The target is a POTRA domain-containing protein from Bdellovibrionota.

Target sequence: MKYLFIFISFAVSAQNTVKINSDDFSFDHPTCLLRFDEKQEFSTKLKENLIKKGFKLHGYIEEKKLNPEDLYMTLSISREGLFFKDCKLTIKINEATSSKILSTDKTLLQTVTTRAYPRVTFNGDERCTRGIDDLFVDLPSCKSGRSILK

Starting binder sequence: MKILLDKRLRLADDPNTKVNVKLYEKGGEILLQIIFKARDDKDKDKDKDGKWYKKTEILWRISEKQAKKLLKAFKNNSDFNDALVEVLRQ

Backbone model:
């Protein structure tokens, strides 16, 4: 590779770059209480990751019975290809109402993973399971502004 | 919907990650949207260089004060990265 190509790549990066990572911000919420559906696919793995991110998990309640500040998560799964495609995963974490405005009608946070995994002996469910952890890598942690001791 | 800022950046420490920052008004609210797009390492598939996929999207309501700070930093070519990080840490 010519040195001119390397120089050009470096110059472009320096002009239009930003330094941010998941440690630079948090999702501030009064309680971090999330209404979690234990019956959903991958519930165990989702629960583990949500707890690691500071969410407090409560039992599922119908949407119309949610408190205004309750959080809920939507998981969308798309299995692509007949035998070799990735598991597309999307999570969105929203407040029950738009009064907190953490949702623009639907989404506080969204993570999508579409990669092919290099070890092809795994079945489709195993690929999706491994994708769950990737969803949460860059998700901001929830920081409670209120004690939940009561 | 009124777009107030739309900036396409690269992550300083990872050239394989793009960062799209958008600030807009919708329904009386000010929204900060940040989309991280990544690409696969070239050493695994040399025929697929530069395929970008959406890794993470953050959508955040912010105050008018925070939005003005971001817009001022952007338009004055002052510390946009510091202004962005400060808004994200609230």
């Amino acid at each position: 590779m010519k040195y001119l190509f390397i120089f050009i790549s470096f110059a472009v990066s320096a002009q239009n770059t930003v330094k941010i990572n998941s440690d630079d911000f948090s999702f501030d919420h009064p309680t971090c209480l999330l209404r979690f559906d234990e019956k959903q696919e991958f519930s165990t793995k989702l629960k583990e990751n949500l707890i690691k991110k500071g969410f407090k998990l409560h039992g599922y309640i119908e949407e119309k019975k949610l408190n205004p500040e309750d959080l809920y998560m939507t998981l969308s799964i798309s299995r692509e290809g007949l035998f070799f495609k990735d598991c597309k995963l999307t999570i969105k974490i929203n407040e029950a109402t738009s009064s907190k405005i953490l949702s623009t009608d639907k989404t506080l946070l969204q993570t999508v993973t579409t990669r092919a995994y290099p070890r092809v002996t795994f079945n489709g469910d195993e690929r999706c399971t491994r994708g769950i952890d990737d969803l949460f890598v860059d998700l901001p942690s929830c920081k409670s502004g209120r004690s939940i001791l009561k | 919907m009124k777009i107030l800022l739309d900036k396409r950046l690269r992550l300083a420490d990872d050239p394989n990650t793009k960062v799209n920052v958008k600030l807009y008004e919708k329904g009386g609210e000010i929204l900060l949207q940040i989309i991280f797009k990544a690409r696969d390492d070239k050493d695994k598939d040399k025929d697929k260089d530069g395929k970008w996929y959406k890794k993470t999207e953050i959508l955040w309501r912010i105050s008018e004060k925070q939005a003005k700070k971001l817009l001022k930093a952007f338009k004055n070519n002052s510390d946009f990265n510091d202004a962005l990080v400060e808004v994200l840490r609230q």

All the structures and outcomes below are computed predictions, and none has been measured in an experiment.

The first variant is Glu29→Lys, in the binder's third strand, where the glutamate only grazes the target's Ser98. Should the binder carry this substitution, its affinity is predicted to rise. The binder shifts on the target, leaving the lysine lightly touching Thr104 and Asp105. A positive charge may be more welcome near that aspartate, though no salt bridge appears. This becomes the working design.

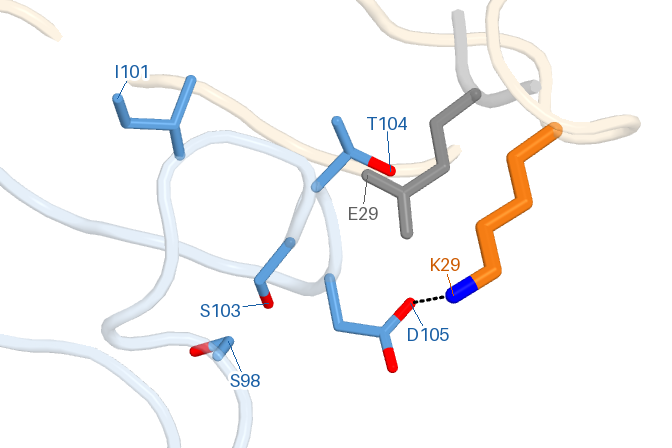
Glu29→Lys near the target's Ser98, Thr104 and Asp105, with the old side chain in gray, the new one in orange and target residues in blue. The close-ups each come from a single predicted structure, whose polar contacts are dashed; the discussion ignores those that don't recur across predictions.

Phe36→Asp/Asn81→Asp changes two binder contacts. Phe36, in strand 3, rests against the target's Ile20 and Phe25, while Asn81, in helix 2, meets Val18 and hydrogen-bonds to the backbone of Lys19. This variant is predicted to underperform the working design by a wide margin, and it has no reliable placement on the target. Burying charge against hydrophobic residues is probably costly, but either aspartate could be responsible.

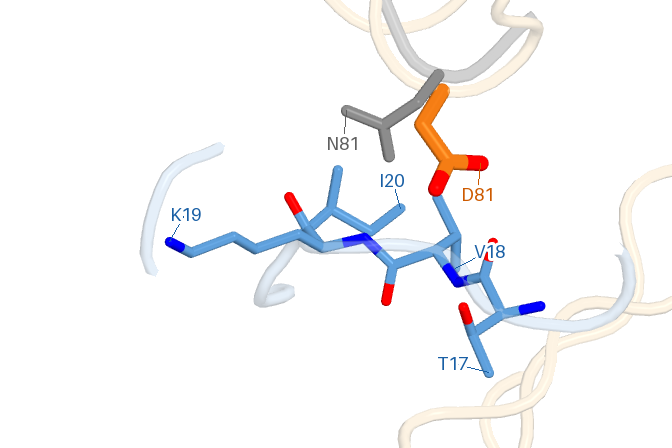
Asn81→Asp, overlaid on the earlier pose beside target residues Thr17 to Ile20.

Next is Leu9→Glu/Arg89→Gly. The binder's Leu9, in strand 1, lies against the target's Asn16 and Val18, and Arg89, in helix 2, brushes Asp24 and Ser26. Set against the working design, predicted binding is worse, and the binding arrangement becomes uncertain. Glycine may loosen the helix end, though this pair cannot separate the two effects.

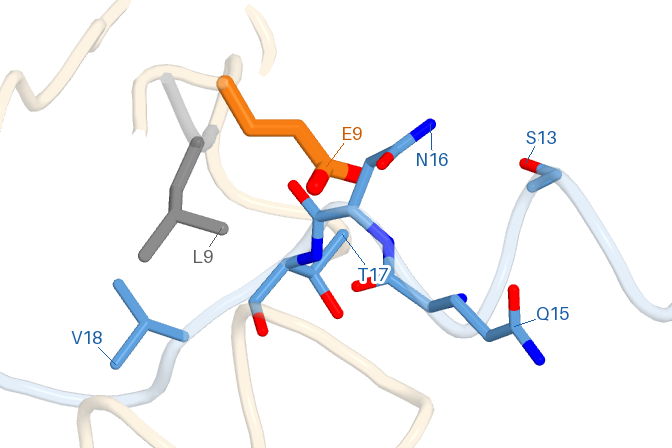
Leu9→Glu, overlaid on the earlier pose near the target's Asn16, Thr17 and Val18.

Leu9→Asn/Leu88→Met replaces that same leucine along with one in helix 2 that sits against the target's Ile20 and Phe25. With both substitutions, affinity is expected to fall. Met88 keeps those partners, and Asn9 hydrogen-bonds to the backbone of the target's Asn16. However, binder residues Arg10 and Ala12 lose their backbone bonds to Asn16 and Val18, and this broken strand pairing is a likely cause.

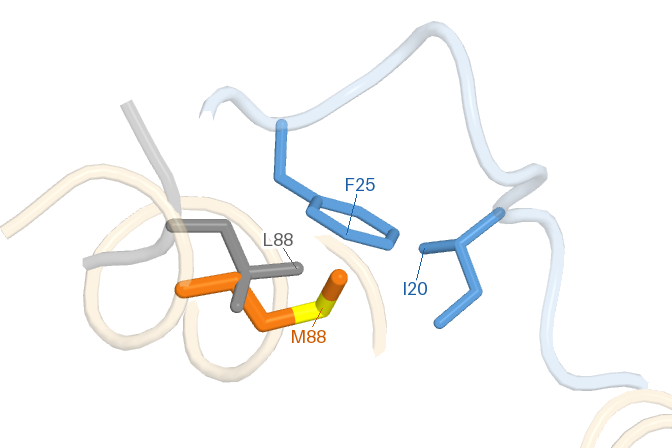
Leu88→Met beside the target's Ile20 and Phe25.

Lys29→Arg/Phe36→Asn alters the binder's light contact with Thr104 and Asp105 and its aromatic contact with Ile20 and Phe25. This binder is predicted to fall far short of the working design, and no dependable complex emerges. Both variants that make position 36 polar fare very poorly, which suggests a need for hydrophobic bulk there, although neither changes it alone.

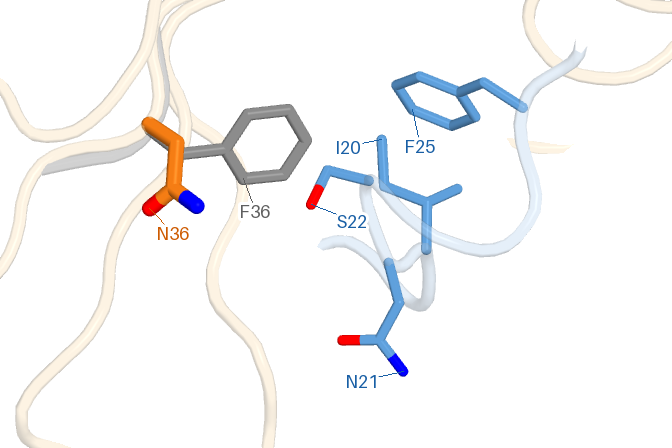
Phe36→Asn, overlaid on the earlier pose near the target's Ile20 and Phe25.

Trp52→Ala/Trp60→Tyr swaps out a binder loop residue with no lasting target contact and a strand 4 residue that leans on the target's Ser26, Phe27 and Leu108. The computed binding comes out better. The binder repositions, with Tyr60 against Lys106 and Leu108 and Ala52 just reaching Ala116 to Pro118. Its Tyr53 gains backbone pairing with Ala116, while its Lys55 loses a salt bridge to Asp138. Smaller side chains may let strand 4 settle along the target's strand. Both substitutions join the working design.

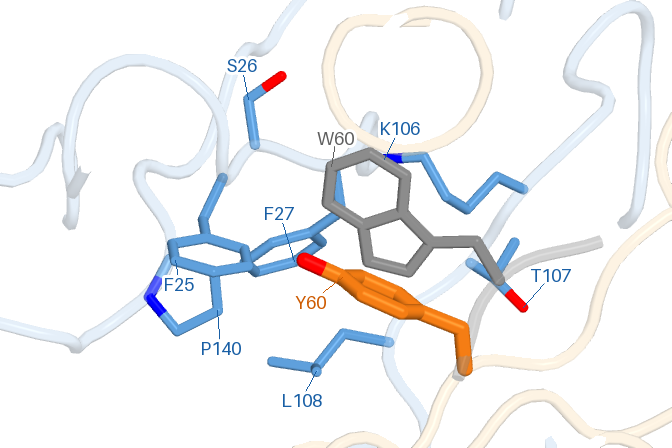
Trp60→Tyr among the target's Ser26, Phe27, Lys106 and Leu108.

In Leu31→Phe/Asp43→Ser, the strand 3 leucine only skims the target's Leu109, and the loop aspartate forms a salt bridge with Arg127. Should the binder carry this pair, its modelled affinity drops. Phe31 presses more fully against Leu109, but Ser43 drifts toward Arg115 and Ala116, and the binder's Tyr53 loses its pairing with Ala116. That disturbed pairing may outweigh the added packing.

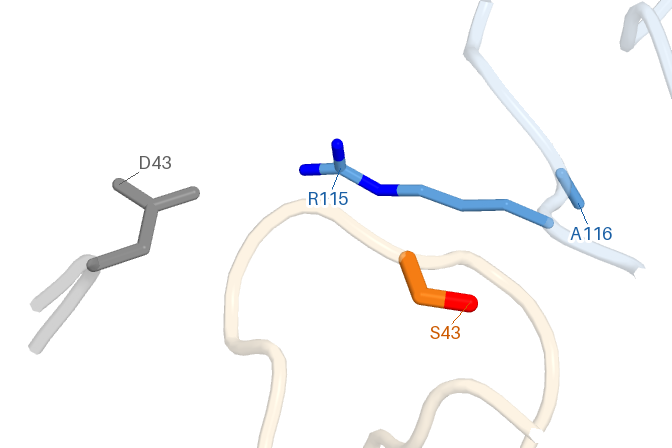
Asp43→Ser near the target's Arg115 and Ala116, with the old binder overlaid on the new pose.

Asp43→Glu lengthens the binder's partner for Arg127 while keeping its charge. This variant is predicted to match the working design, and it is not kept. The glutamate makes no consistent target contact, so the salt bridge seems dispensable, and its loss alone is unlikely to explain the previous result.

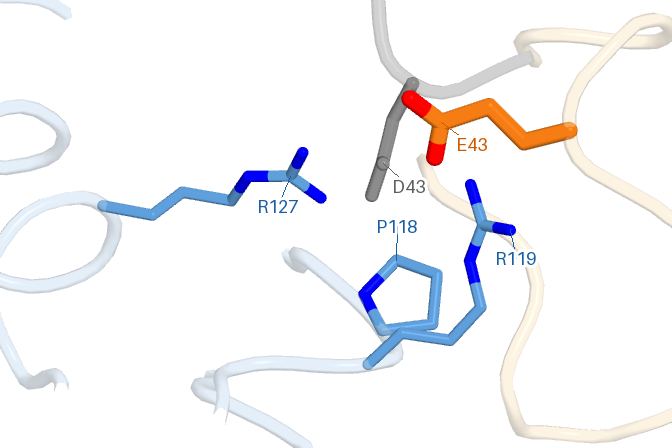
Asp43→Glu near the target's Pro118, Arg119 and Arg127, with the old binder overlaid on the new pose.

Val19→Met enlarges a strand 2 residue that contacts the target's Val18. Compared with the working design, predicted binding is about equal. The methionine only brushes Val18 and Phe25. Elsewhere, the binder's Phe36 loses touch with Ile20, while its Lys54 and Thr56 gain polar contacts with Asp138 and Thr113. These changes may cancel, and valine stays.

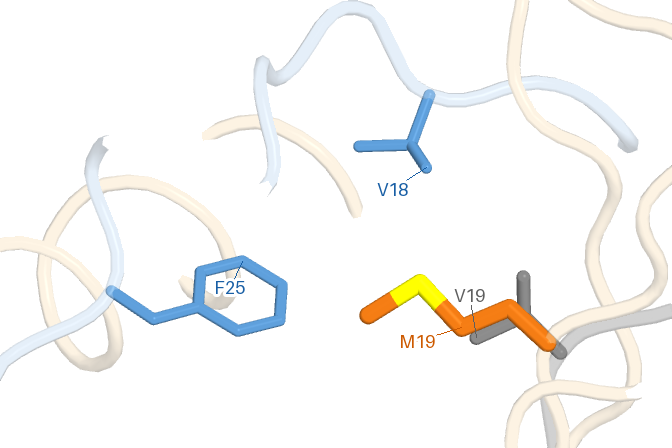
Val19→Met beside the target's Val18 and Phe25.

Leu59→Lys targets strand 4, where the binder's leucine lies against the target's Leu109 and makes backbone hydrogen bonds with Leu109 and Gln110. With lysine here, affinity is expected to decline. The new residue loses those contacts and only grazes Thr107, and the binder's Leu88 and Arg89 lose backbone bonds to Ser26 and Asp24. Leucine's hydrophobic contact probably helps hold the strands together.

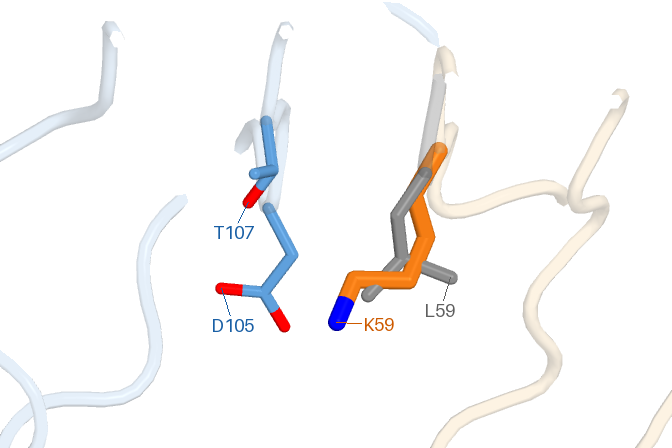
Leu59→Lys near the target's Asp105 and Thr107, with the old binder overlaid on the new pose.

Lys55→Gln removes a charge from a strand 4 residue whose backbone pairs with the target's Thr114. The resulting binder is predicted to outbind the working design. The pairing persists, the binder's Ile58 gains contact with Leu108, and its Tyr60 reaches Phe25 and Thr107, although Leu88 and Arg89 again lose their backbone bonds. Less positive charge near the target's Arg115 may help the strand seat, but the effect looks indirect. Gln55 is carried forward.

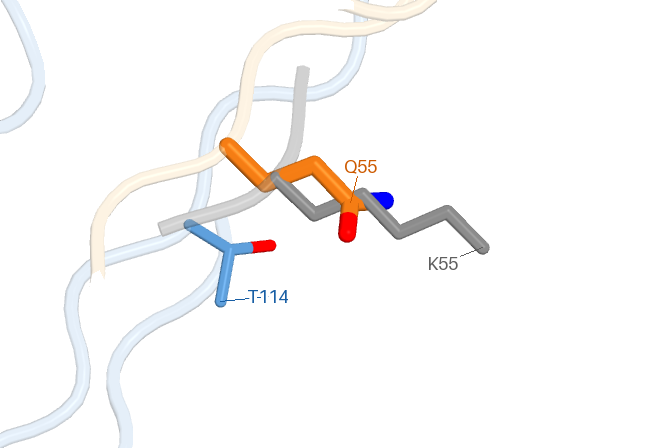
Lys55→Gln beside the target's Thr114.

Val85→Ala trims a helix 2 residue in slight contact with the target's Val18, Lys19 and Ile20. The prediction puts it about level with the working design. Alanine makes no regular target contact, and the binder's Ile58 loses Leu108. The valine seems to contribute little, but with nothing gained it remains.

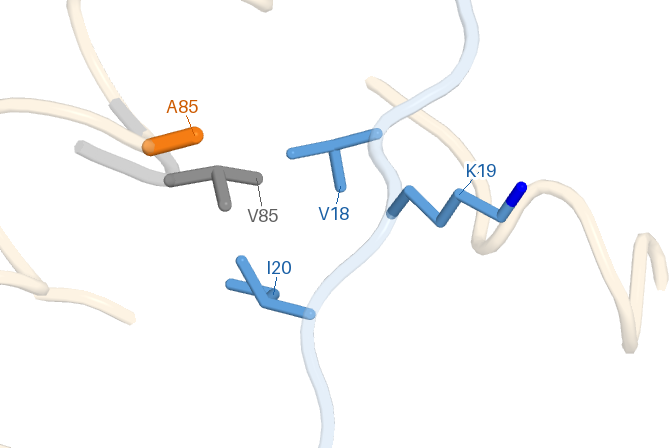
Val85→Ala near the target's Val18, Lys19 and Ile20.

Lys54→Arg changes a strand 4 residue that lies against the target's Arg115 despite their like charges. Should the binder take this substitution, its predicted affinity falls. Arg54 stays close to Arg115 and adds a salt bridge to Asp138. Along the same binder strand, however, Thr56 loses its packing with Thr113, Ile58 with Leu108 and Tyr60 with Phe25. The bridge apparently does not repay the looser fit.

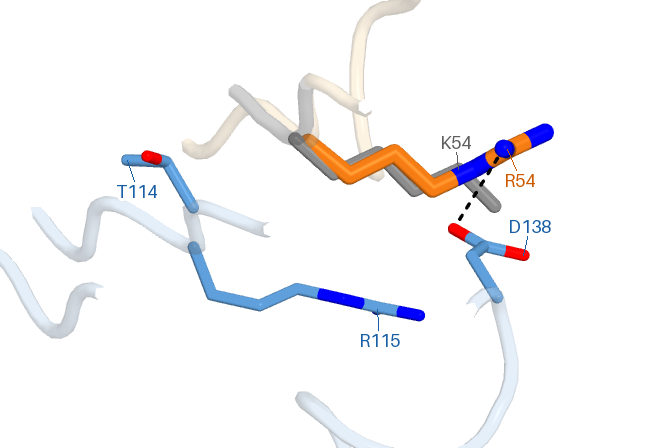
Lys54→Arg among the target's Thr114, Arg115 and Asp138.

Leu9→Glu now appears alone, replacing the binder leucine that meets the target's Asn16 and Val18. This variant is expected to bind about as well as the working design and is not adopted. Glutamate keeps both contacts and hydrogen-bonds to the backbone of Thr17, so the position can tolerate a polar residue. That casts suspicion on Arg89→Gly in the earlier pair, though the surrounding design has since changed.

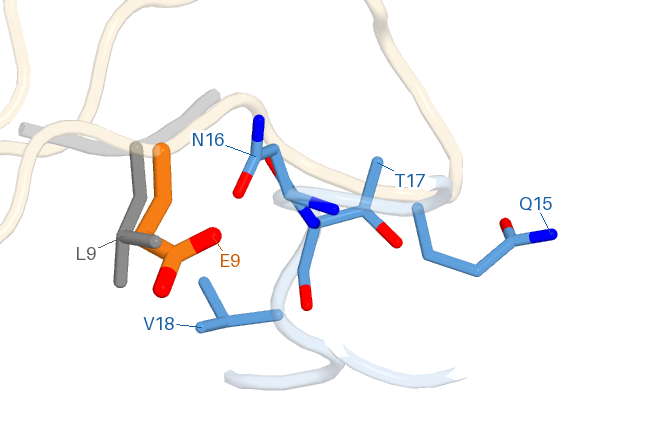
Leu9→Glu alongside target residues Gln15 to Val18.

Asp13→Glu/Ile58→His combines a binder loop residue that has no stable target contact with a strand 4 residue touching the target's Phe25 and Leu108. Relative to the working design, modelled binding improves. Glu13 still has no steady partner, whereas His58 nestles against Phe25, Thr111 and Pro140 and hydrogen-bonds to Thr111. A ring that both packs and bonds plausibly suits this partly polar site, though histidine is not tested alone. The working design takes both substitutions.

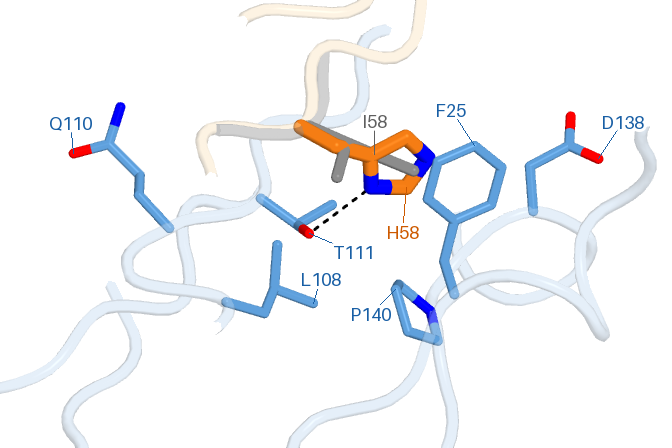
Ile58→His among the target's Phe25, Leu108, Thr111 and Pro140.

Ile34→Leu/Lys46→Ser alters a strand 3 residue resting on the target's Phe25 and a loop residue with no persistent target contact. With this pair, affinity is predicted to hold steady. Leu34 preserves the Phe25 contact, Ser46 hydrogen-bonds to Arg127, and the binder's Asp43 meets Tyr117. Contacts from this probably flexible loop may be worth little, and neither substitution is kept.

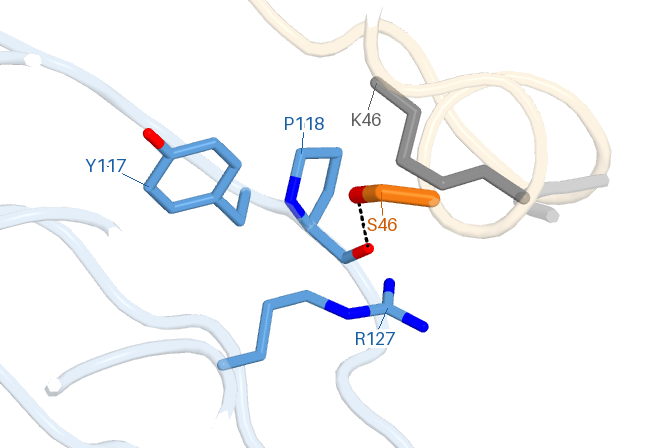
Lys46→Ser near the target's Tyr117, Pro118 and Arg127.

The best design overall carries Asp13→Glu/Glu29→Lys/Trp52→Ala/Lys55→Gln/Ile58→His/Trp60→Tyr. It is predicted to bind far better than the starting binder, with a confidently modelled interface.

Final sequence: MKILLDKRLRLAEDPNTKVNVKLYEKGGKILLQIIFKARDDKDKDKDKDGKAYKQTEHLYRISEKQAKKLLKAFKNNSDFNDALVEVLRQ

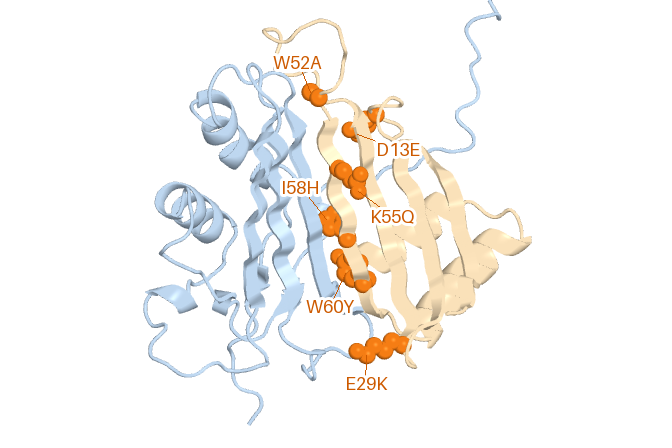
The final complex, with the target in pale blue, the binder in pale orange and side chains that differ from the start as orange spheres.

For this target, the predictions favor a binder that pairs backbone to backbone in two places. Binder residues Arg10 and Ala12 bond with the target's Asn16 and Val18, and the stretch from Tyr53 to Ser63 runs along the target from Ala116 back to Asp105. Within that stretch, they favor neutral glutamine at 55, hydrophobic leucine at 59 and tyrosine at 60, the last alongside a small residue at 52. Histidine at 58 appears well suited to the site between Phe25 and Thr111.

The target's Ile20 and Phe25 seem to call for hydrophobic cover, supplied by the binder's Phe36, Leu88 and an isoleucine or leucine at 34. Lysine is preferred to glutamate at binder position 29, while positions 9, 19, 43 and 85 each tolerate the single substitution tried there. The predictions argue against polar residues at 36, lysine at 59, arginine at 54 and possibly glycine at 89. More broadly, they discourage gaining a salt bridge or side-chain hydrogen bond at the expense of strand pairing and the packing around it.